# Binding a helical patch on the ferric uptake regulation protein

How can a small protein cover a greasy patch while accommodating the charges around its rim? This site on the bacterial ferric uptake regulation protein poses that problem: leucine, methionine, isoleucine and proline lie among lysines, arginine and glutamates. The starting design, an 87-residue minibinder, meets it with β-strands and their loops.

Target sequence: METVEKLTKTLRSHGMKITPQRLMIFKILENNTSHPSAEDVYKKVKKIYPAVSFTTIYKTLETLKELGEVKELTIDEDRKHYDPNTNIHHHVICSACKKILDIFEDFSSHIQLPDFVNKDYTVTGFQISFYGTCKKCN

Starting binder: EEIYMISIEIKDFSVLIFYSNGKYEIYIFPNGGEDDFSYAKNIKSLEEAFKLAVEEILKKAKDYGYSYDEEELEEKFEKNKGKYIYQ

The two are predicted to dock like this:
């Protein structure tokens, strides 16, 4: 996700208004590594701005996704998570507590593409999702 | 790093104050005109942020024909001094 200053310029260039609630959402997401769900963001904003609706939170997150400012993570089957780091990288999820961690290790030397993919495609990247249980949940 | 946010509703304005890495940012939204907000960053203290908010509200209130008591504004901001949100 771009800085809040750049993001406000991008939204304005698309004819969108900068509201207090949207700015709160942007600040919560800025450099956020916790991979929040819409509910996680809602709970944080509601503590400060009790009048906020969940629909406002969800629609703002979906707008940021459409603009390419966040990525949707579907690693958790039960709910969407949002990742402000839009660079290609890897994740692990705990199946019990649903905590998601970033993995920045380069796995290129550990992956061999099938011959038919090498023949017919110019591969530009990959993403690995690891599933398991964290130490606290064992 | 501690990150926190304060939201203060003043009759005709919404004020947001953010803290990150020892610095404050402030946004002042006139109600009904939310796309035209006032902004300042790199503010060293919460007291300076409150001063800027009071000054901007009094200035904008005059432009809009609103009347505000400076001491009431200062008291309102002071009551919100302890609010925050973690990331």
């Amino acid at each position: 996700m771009e800085t809040v200053e750049k993001l406000t310029k991008t939204l304005r260039s698309h004819g969108m208004k900068i509201t207090p609630q949207r700015l709160m959402i942007f600040k919560i997401l800025e450099n956020n590594t916790s991979h929040p769900s819409a509910e996680d963001v809602y709970k944080k904003v509601k503590k400060i701005y009790p009048a906020v609706s969940f629909t406002t939170i969800y629609k703002t997150l979906e707008t940021l996704k459409e603009l390419g400012e966040v990525k949707e993570l579907t690693i958790d089957e039960d709910r969407k998570h949002y990742d402000p780091n839009t660079n290609i990288h890897h994740h692990v999820i705990c199946s019990a507590c649903k905590k998601i961690l970033d993995i920045f290790e380069d796995f290129s030397s550990h992956i061999q593409l099938p011959d038919f993919v090498n023949k017919d495609y110019t591969v530009t990247g990959f993403q690995i999702s690891f599933y398991g249980t964290c130490k606290k949940c064992n | 790093e501690e990150i926190y946010m304060i939201s203060i509703e003043i009759k005709d304005f919404s004020v947001l104050i953010f803290y990150s890495n020892g610095k404050y940012e402030i946004y002042i939204f006139p109600n009904g005109g939310e796309d035209d907000f006032s902004y300042a960053k790199n503010i060293k203290s919460l007291e300076e942020a409150f001063k800027l908010a009071v000054e901007e509200i009094l200035k904008k209130a005059k432009d809009y024909g609103y009347s505000y008591d400076e001491e009431e504004l200062e008291e309102k901001f002071e009551k919100n001094k302890g609010k925050y949100i973690y990331q």

All structures here are computed, as is every judgment that binding rises, falls or holds; nothing is measured. Each variant is compared with its parent, the best design so far. Mutations are always in the binder, and target residues are labelled as such.

## Variant 1

A colleague thinks that serine 14 to threonine, aspartate 35 to glycine and isoleucine 85 to glutamate together weaken binding. Is that so?

Result: No, predicted binding is stronger, and this variant becomes the parent. Threonine's extra methyl group suits the ring of target Pro20, which serine only grazed. Gly35 gives up packing against target Lys17 but keeps the backbone hydrogen bond to target Arg12, while Glu85 leaves target Ile48. Elsewhere, Ile3, Met5 and Phe18 gain contacts with target Lys27, Ile28 and Met24, respectively. Better nonpolar packing may explain the gain, though no single mutation can be credited.

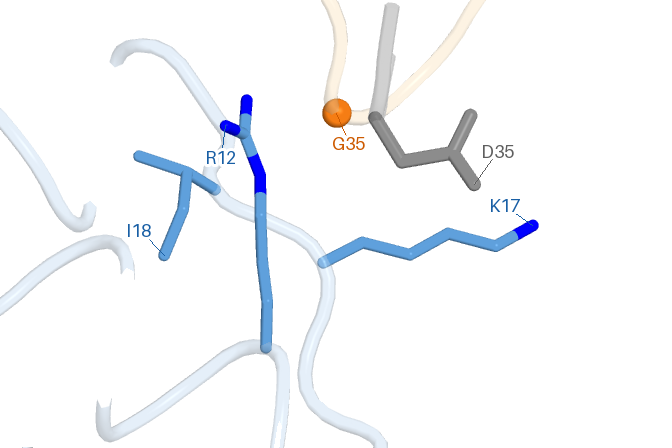
Aspartate 35 to glycine near target Arg12, Lys17 and Ile18, with the old side chain gray, the new one orange and target residues blue. Dashes in these pictures mark polar contacts in a single prediction; only those that persist from model to model count as bonds in the text.

## Variant 2

How would isoleucine 3 to glutamate and phenylalanine 18 to aspartate change the interaction?

Result: They are predicted to weaken it, so the parent stays. Phe18 covered target Leu23, Met24 and Lys27; Asp18 reaches only the lysine, forming a salt bridge. Glu3 loses its hold on that same lysine, and the binder shifts. One new ion pair apparently cannot replace the lost nonpolar surface.

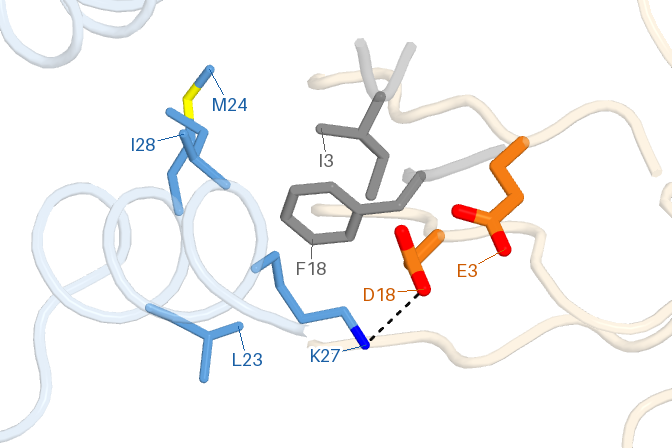
Phenylalanine 18 to aspartate and isoleucine 3 to glutamate, with target Leu23, Met24, Lys27 and Ile28.

## Variant 3

True or false: glutamate 25 to valine with phenylalanine 29 to leucine costs the binder some binding.

Result: False; predicted binding is retained, and without a gain the parent stays. Val25 forfeits the salt bridge to target Lys27. Leu29, on the third strand, keeps target Leu23 but no longer covers target Thr19 and Pro20. New polar contacts may compensate, including a salt bridge from binder Asp36 to target Arg12.

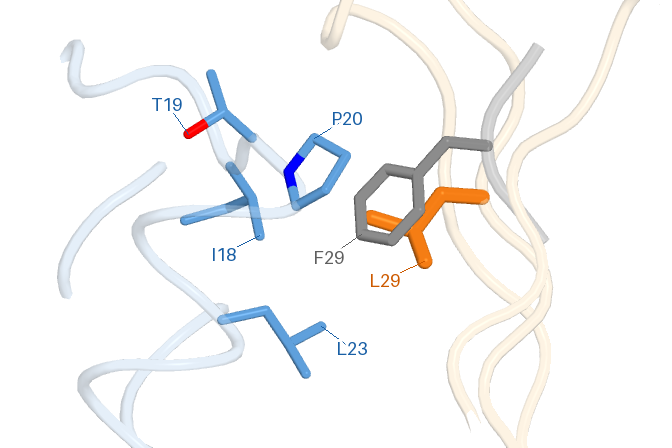
Phenylalanine 29 to leucine, with target Ile18, Thr19, Pro20 and Leu23.

## Variant 4

Is a colleague right to expect poorer binding from phenylalanine 18 to leucine with glutamate 25 to lysine?

Result: Yes, predicted binding is far poorer, and the variant is dropped. No reliable bound arrangement emerges, so any explanation rests on the parent's contacts. Leucine offers less surface than Phe18 laid across the target helix, and Lys25 would put a positive charge beside target Lys27, its former salt-bridge partner.

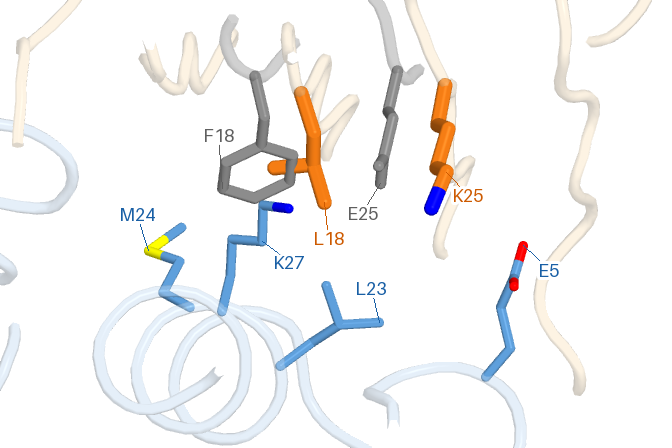
Phenylalanine 18 to leucine and glutamate 25 to lysine, with target Leu23, Met24 and Lys27.

## Variant 5

What would glutamate 1 to glutamine and glutamate 9 to lysine do to binding?

Result: They likely wouldn't change it, by this prediction, and the parent stays. Gln1 only brushes the target loop from Asn31 to Thr33, and Lys9 loses a marginal contact with target Tyr49. Both sit at the fringe, where charge seems to matter little.

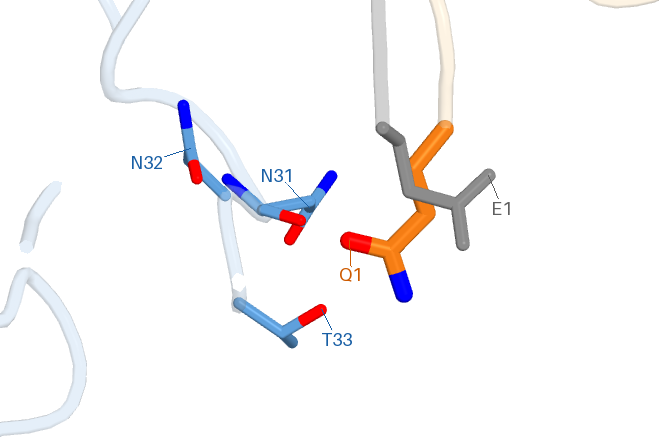
Glutamate 1 to glutamine, with target Asn31, Asn32 and Thr33.

## Variant 6

True or false: leucine 16 to tyrosine with glutamate 25 to asparagine loses binding.

Result: True; the predicted loss is large, and neither mutation is kept. The complex cannot be modelled with confidence. In the parent, Leu16 on the second strand fits against target Pro20, Leu23 and Met24, where a bulky ring with a hydroxyl may not fit. Asn25 also removes the charge that paired with target Lys27.

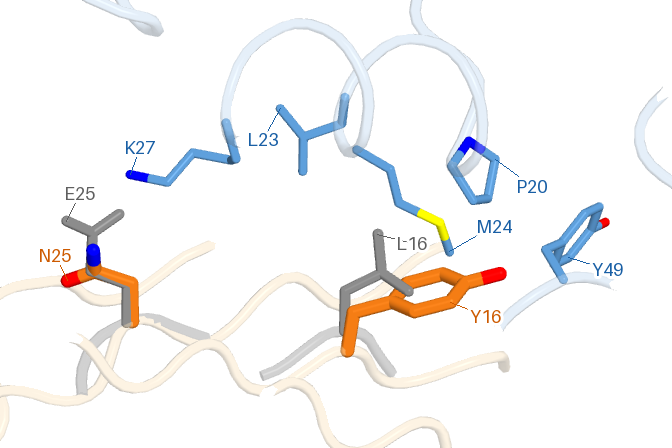
Leucine 16 to tyrosine and glutamate 25 to asparagine, laid onto the parent's pose, with target Pro20, Leu23, Met24 and Lys27.

## Variant 7

A colleague expects serine 7 to alanine with glutamate 25 to asparagine to bind more poorly than the parent. Do you agree?

Result: Your colleague matches the prediction: binding weakens, and the parent stays. Ala7 settles against target Ile48, but Asn25 lets go of target Lys27, and Phe18 slips off target Met24. Since variant 3 tolerates losing the same salt bridge, that loss alone is an incomplete explanation.

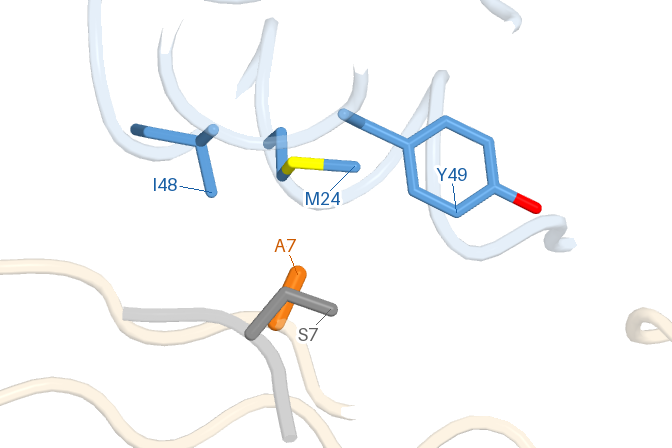
Serine 7 to alanine, with target Met24, Ile48 and Tyr49.

## Variant 8

How would glutamate 2 to leucine, phenylalanine 29 to arginine and phenylalanine 37 to tyrosine affect the interaction?

Result: They are predicted to weaken it greatly, and are discarded. No dependable complex is found. Glu2 only skimmed target Lys44, whereas Phe29 covered target Thr19, Pro20 and Leu23, and Phe37 lay against target Thr8 and Ile18. Burying arginine at 29 is a plausible cost, although the added hydroxyl at 37 could contribute.

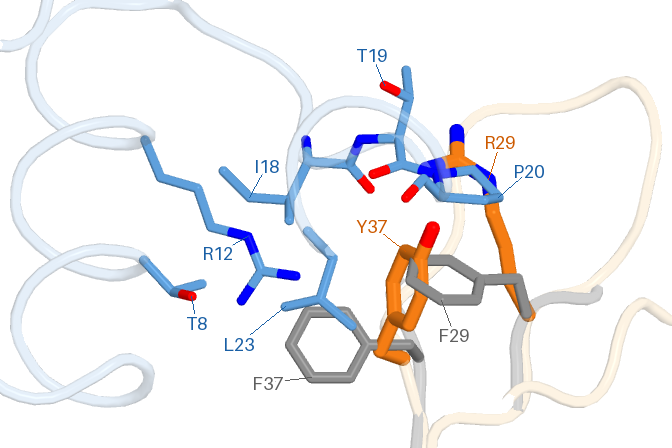
Phenylalanine 29 to arginine and phenylalanine 37 to tyrosine, laid onto the parent's pose, with target Thr8, Ile18, Pro20 and Leu23.

## Variant 9

True or false: combining phenylalanine 29 to leucine, glutamate 34 to tyrosine and glycine 35 to tryptophan reduces binding.

Result: True, as modelled, so the parent stays. Trp35 adds packing against target Arg12, Met16 and Lys17, but Tyr34 loses the salt bridge to that lysine, and Leu29 again holds only target Leu23. Farther off, Phe18 loses target Leu23 and Lys41 loses its salt bridge to target Glu5. Extra bulk in the loop may unsettle the rest of the interface.

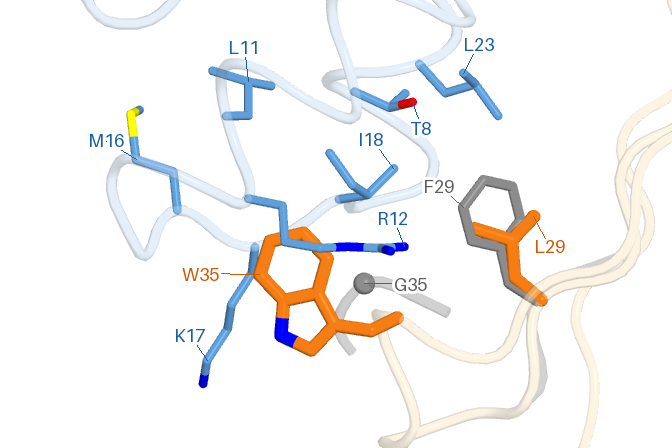
Glycine 35 to tryptophan and phenylalanine 29 to leucine, with the parent laid onto the new pose, near target Arg12, Met16, Lys17 and Leu23.

## Variant 10

Does phenylalanine 29 to tyrosine with phenylalanine 37 to valine bind more poorly, as a colleague suspects?

Result: Yes, far more poorly in the prediction, and the variant is set aside. The binder shifts: Tyr29 trades its three partners for target Ile18, and Val37 leaves target Thr8 and Ile18 for target Arg12. Thr14 and Leu16 also lose packing. The two phenylalanines probably help seat the binder, though their shares cannot be separated.

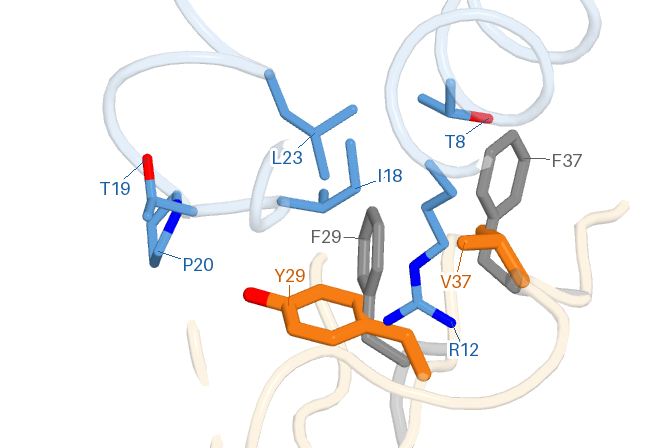
Phenylalanine 29 to tyrosine and phenylalanine 37 to valine, with the parent laid onto the new pose, near target Arg12, Ile18, Pro20 and Leu23.

## Variant 11

What happens to binding with tyrosine 27 to lysine and tyrosine 39 to asparagine?

Result: Predicted binding falls sharply, and the parent stays. The variant has no trustworthy placement on the target. The two rings, on the third and fourth strands, rested on target Leu23 and Glu5, respectively. Both are gone, and the new lysine would bring positive charge near target Lys27.

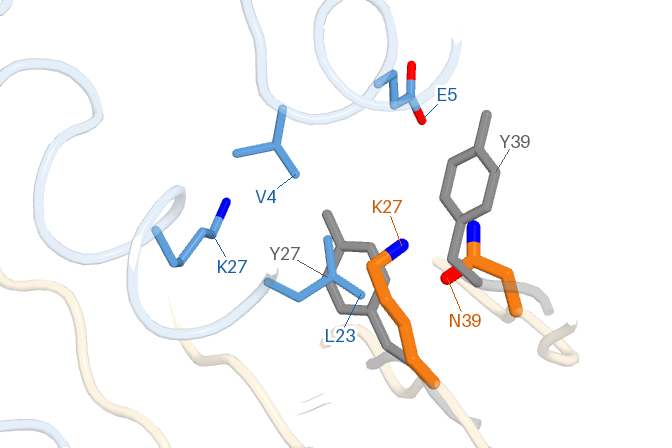
Tyrosine 27 to lysine and tyrosine 39 to asparagine, with target Val4, Glu5, Leu23 and Lys27.

## Variant 12

True or false: phenylalanine 18 to glutamine with lysine 41 to arginine sacrifices some binding.

Result: True; binding is predicted to drop, and neither mutation is kept. Gln18 hydrogen-bonds to target Lys27 but abandons target Leu23 and Met24. Arg41 loses the salt bridge to target Glu5 and lies near the like charge of target Lys27. As in variant 2, a polar contact seems a poor trade for the ring at 18.

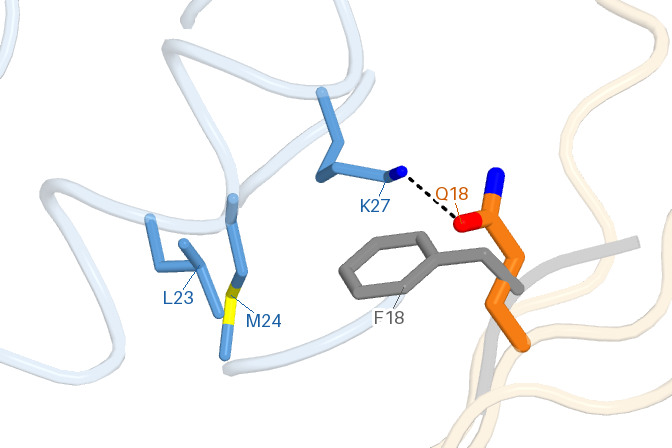
Phenylalanine 18 to glutamine, with target Leu23, Met24 and Lys27.

## Variant 13

A colleague predicts weaker binding from leucine 16 to glutamate, tyrosine 27 to histidine and phenylalanine 29 to histidine. What is your view?

Result: The computation agrees, by a wide margin, and the parent stays. No convincing complex forms. All three original side chains contact target Leu23, so the mutations would surround a hydrocarbon with polar groups, probably stripping them of water without supplying partners.

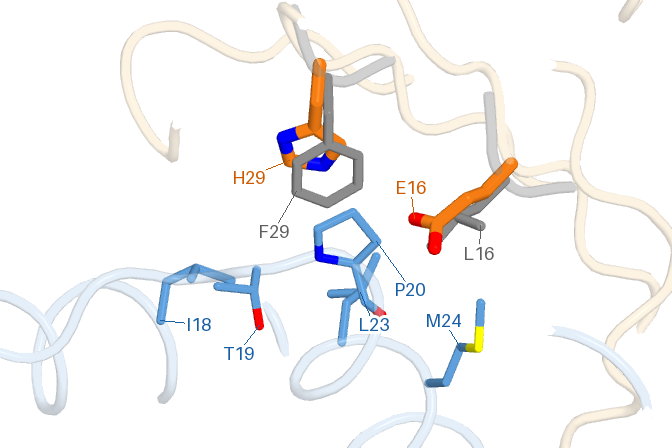
Leucine 16 to glutamate and phenylalanine 29 to histidine, laid onto the parent's pose, with target Thr19, Pro20, Leu23 and Met24.

## Variant 14

How would isoleucine 8 to valine, glutamate 34 to proline and glutamate 85 to glycine alter the interaction?

Result: Little change is predicted, so the parent stays. Positions 8 and 85 have no lasting target contact before or after. Pro34 gives up the salt bridge to target Lys17, suggesting that this loop ion pair contributes little.

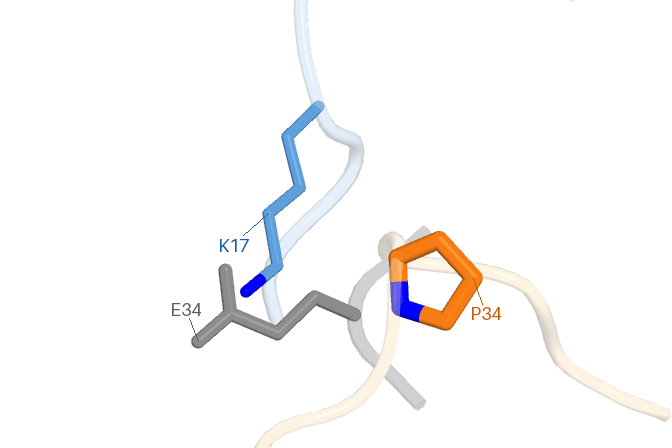
Glutamate 34 to proline, with target Lys17.

## Variant 15

True or false: isoleucine 6 to tyrosine with tyrosine 27 to phenylalanine costs binding.

Result: False; predicted binding holds, though the parent is not displaced. Position 6 only grazes target Ile48 either way. Phe27 keeps target Leu23 and adds target Val4, so the ring appears to matter more than its hydroxyl.

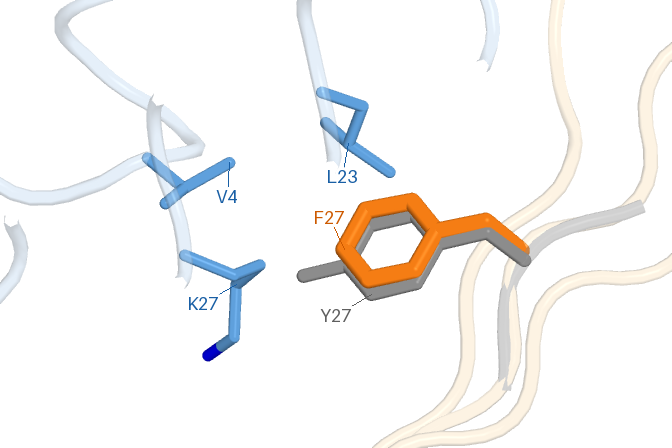
Tyrosine 27 to phenylalanine, with target Val4, Leu23 and Lys27.

## Variant 16

Would glutamate 2 to asparagine with glutamate 34 to arginine bind more poorly, as a colleague believes?

Result: No, predicted binding is comparable, and the parent stays. Asn2 leaves target Lys44, and Arg34 leaves target Lys17. Gly35 loses its hydrogen bond to target Arg12 while Tyr39 gains one to target Glu5. Charge reversal is presumably harmless here because a loop side chain can turn toward water.

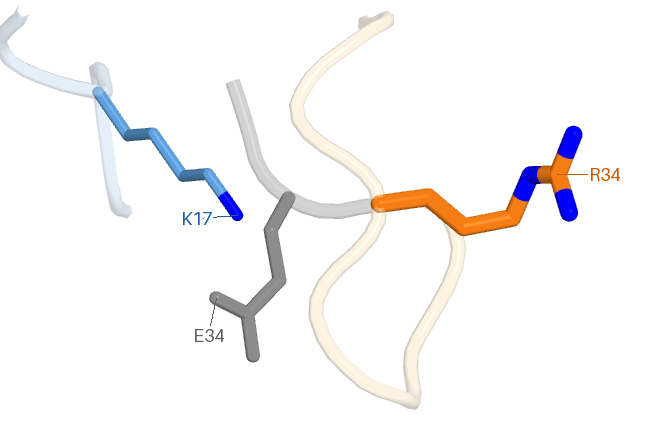
Glutamate 34 to arginine, with target Lys17.

## Variant 17

What would threonine 14 to glutamate and tyrosine 27 to arginine do to the interaction?

Result: They are expected to weaken it severely, and are not kept. The binder finds no well-defined position. Charged groups replace side chains that rested on target Pro20 and Leu23, neither of which can neutralize them.

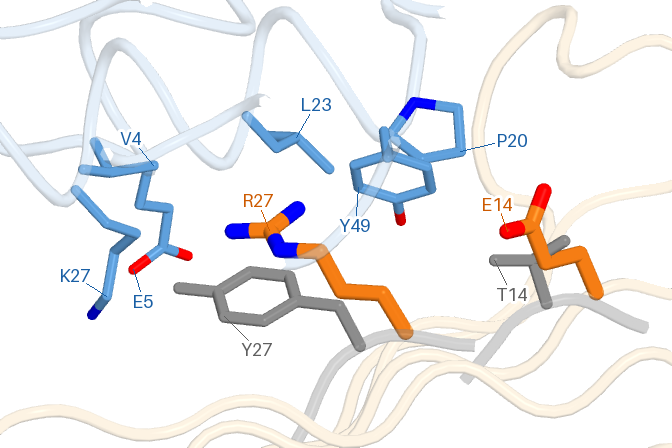
Tyrosine 27 to arginine and threonine 14 to glutamate, with target Pro20, Leu23 and Lys27.

## Variant 18

True or false: glutamate 2 to glutamine with tyrosine 27 to arginine gives up binding.

Result: True; the predicted loss is large, and the parent stays. Again no credible complex emerges. Glu2 hardly meets target Lys44, and variant 16 tolerates a similar amide there. Suspicion therefore falls on Arg27, which removes a ring from target Leu23 and adds positive charge near target Lys27.

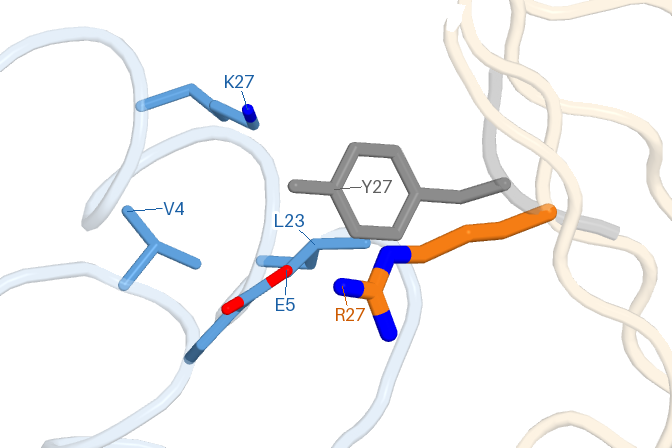
Tyrosine 27 to arginine, with target Val4, Glu5, Leu23 and Lys27.

## Variant 19

A colleague thinks serine 20 to arginine with glutamate 34 to aspartate binds more poorly than the parent. Is that true?

Result: No, it is predicted to bind more strongly, and becomes the parent. Ser20, on the second strand, had no steady partner. Arg20 reaches far enough to form a salt bridge with target Glu30 and hydrogen bonds to the backbone of target Lys27 and Glu30. The shorter Asp34 loses the salt bridge to target Lys17. Arginine is the likelier source of the gain, although it is not tested alone.

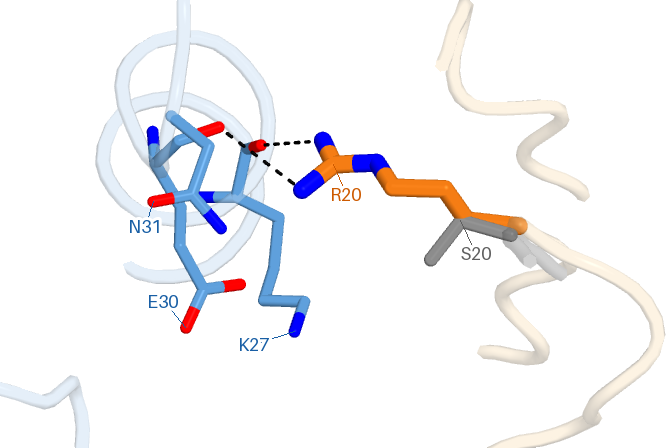
Serine 20 to arginine, with target Lys27, Glu30 and Asn31.

## What this target wants from a binder

Variant 19 is the best design overall, with a confidently modelled interface and predicted binding far stronger than the start. It carries serine 14 to threonine, serine 20 to arginine, glutamate 34 to aspartate, aspartate 35 to glycine and isoleucine 85 to glutamate.

Final binder: EEIYMISIEIKDFTVLIFYRNGKYEIYIFPNGGDGDFSYAKNIKSLEEAFKLAVEEILKKAKDYGYSYDEEELEEKFEKNKGKYEYQ

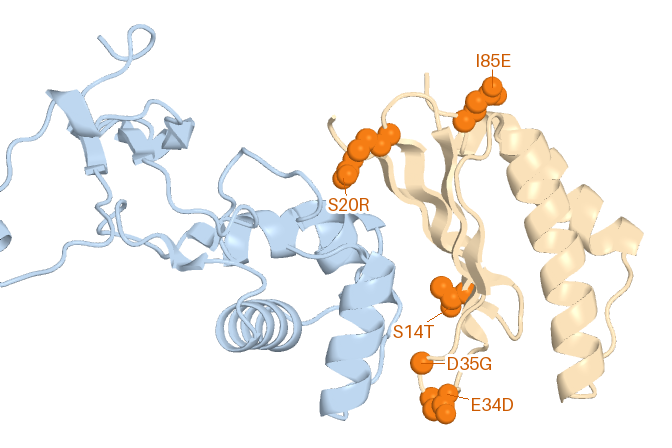
The final complex, with the target pale blue, the binder pale orange and side chains that differ from the start as orange spheres.

The predictions favor a nonpolar cover over target Pro20, Leu23 and Met24: leucine at binder position 16, phenylalanine at 18, tyrosine or phenylalanine at 27, and phenylalanine at 29, where leucine can be tolerated. Binder Met5, Thr14 and Phe37 extend this cover.

At the rim, they favor arginine at 20 reaching target Glu30, and retain Glu25 opposite target Lys27 and Lys41 opposite target Glu5, although the Glu25 bridge is dispensable in one variant. Binder positions 1, 2, 9, 34 and 85 appear permissive.

Because the mutations come in groups, these preferences are inferences. The predictions disfavor charged or strongly polar side chains at 16, 18, 27 and 29, added bulk at 16 or 35, and positive charge at 25 or 27, close to target Lys27.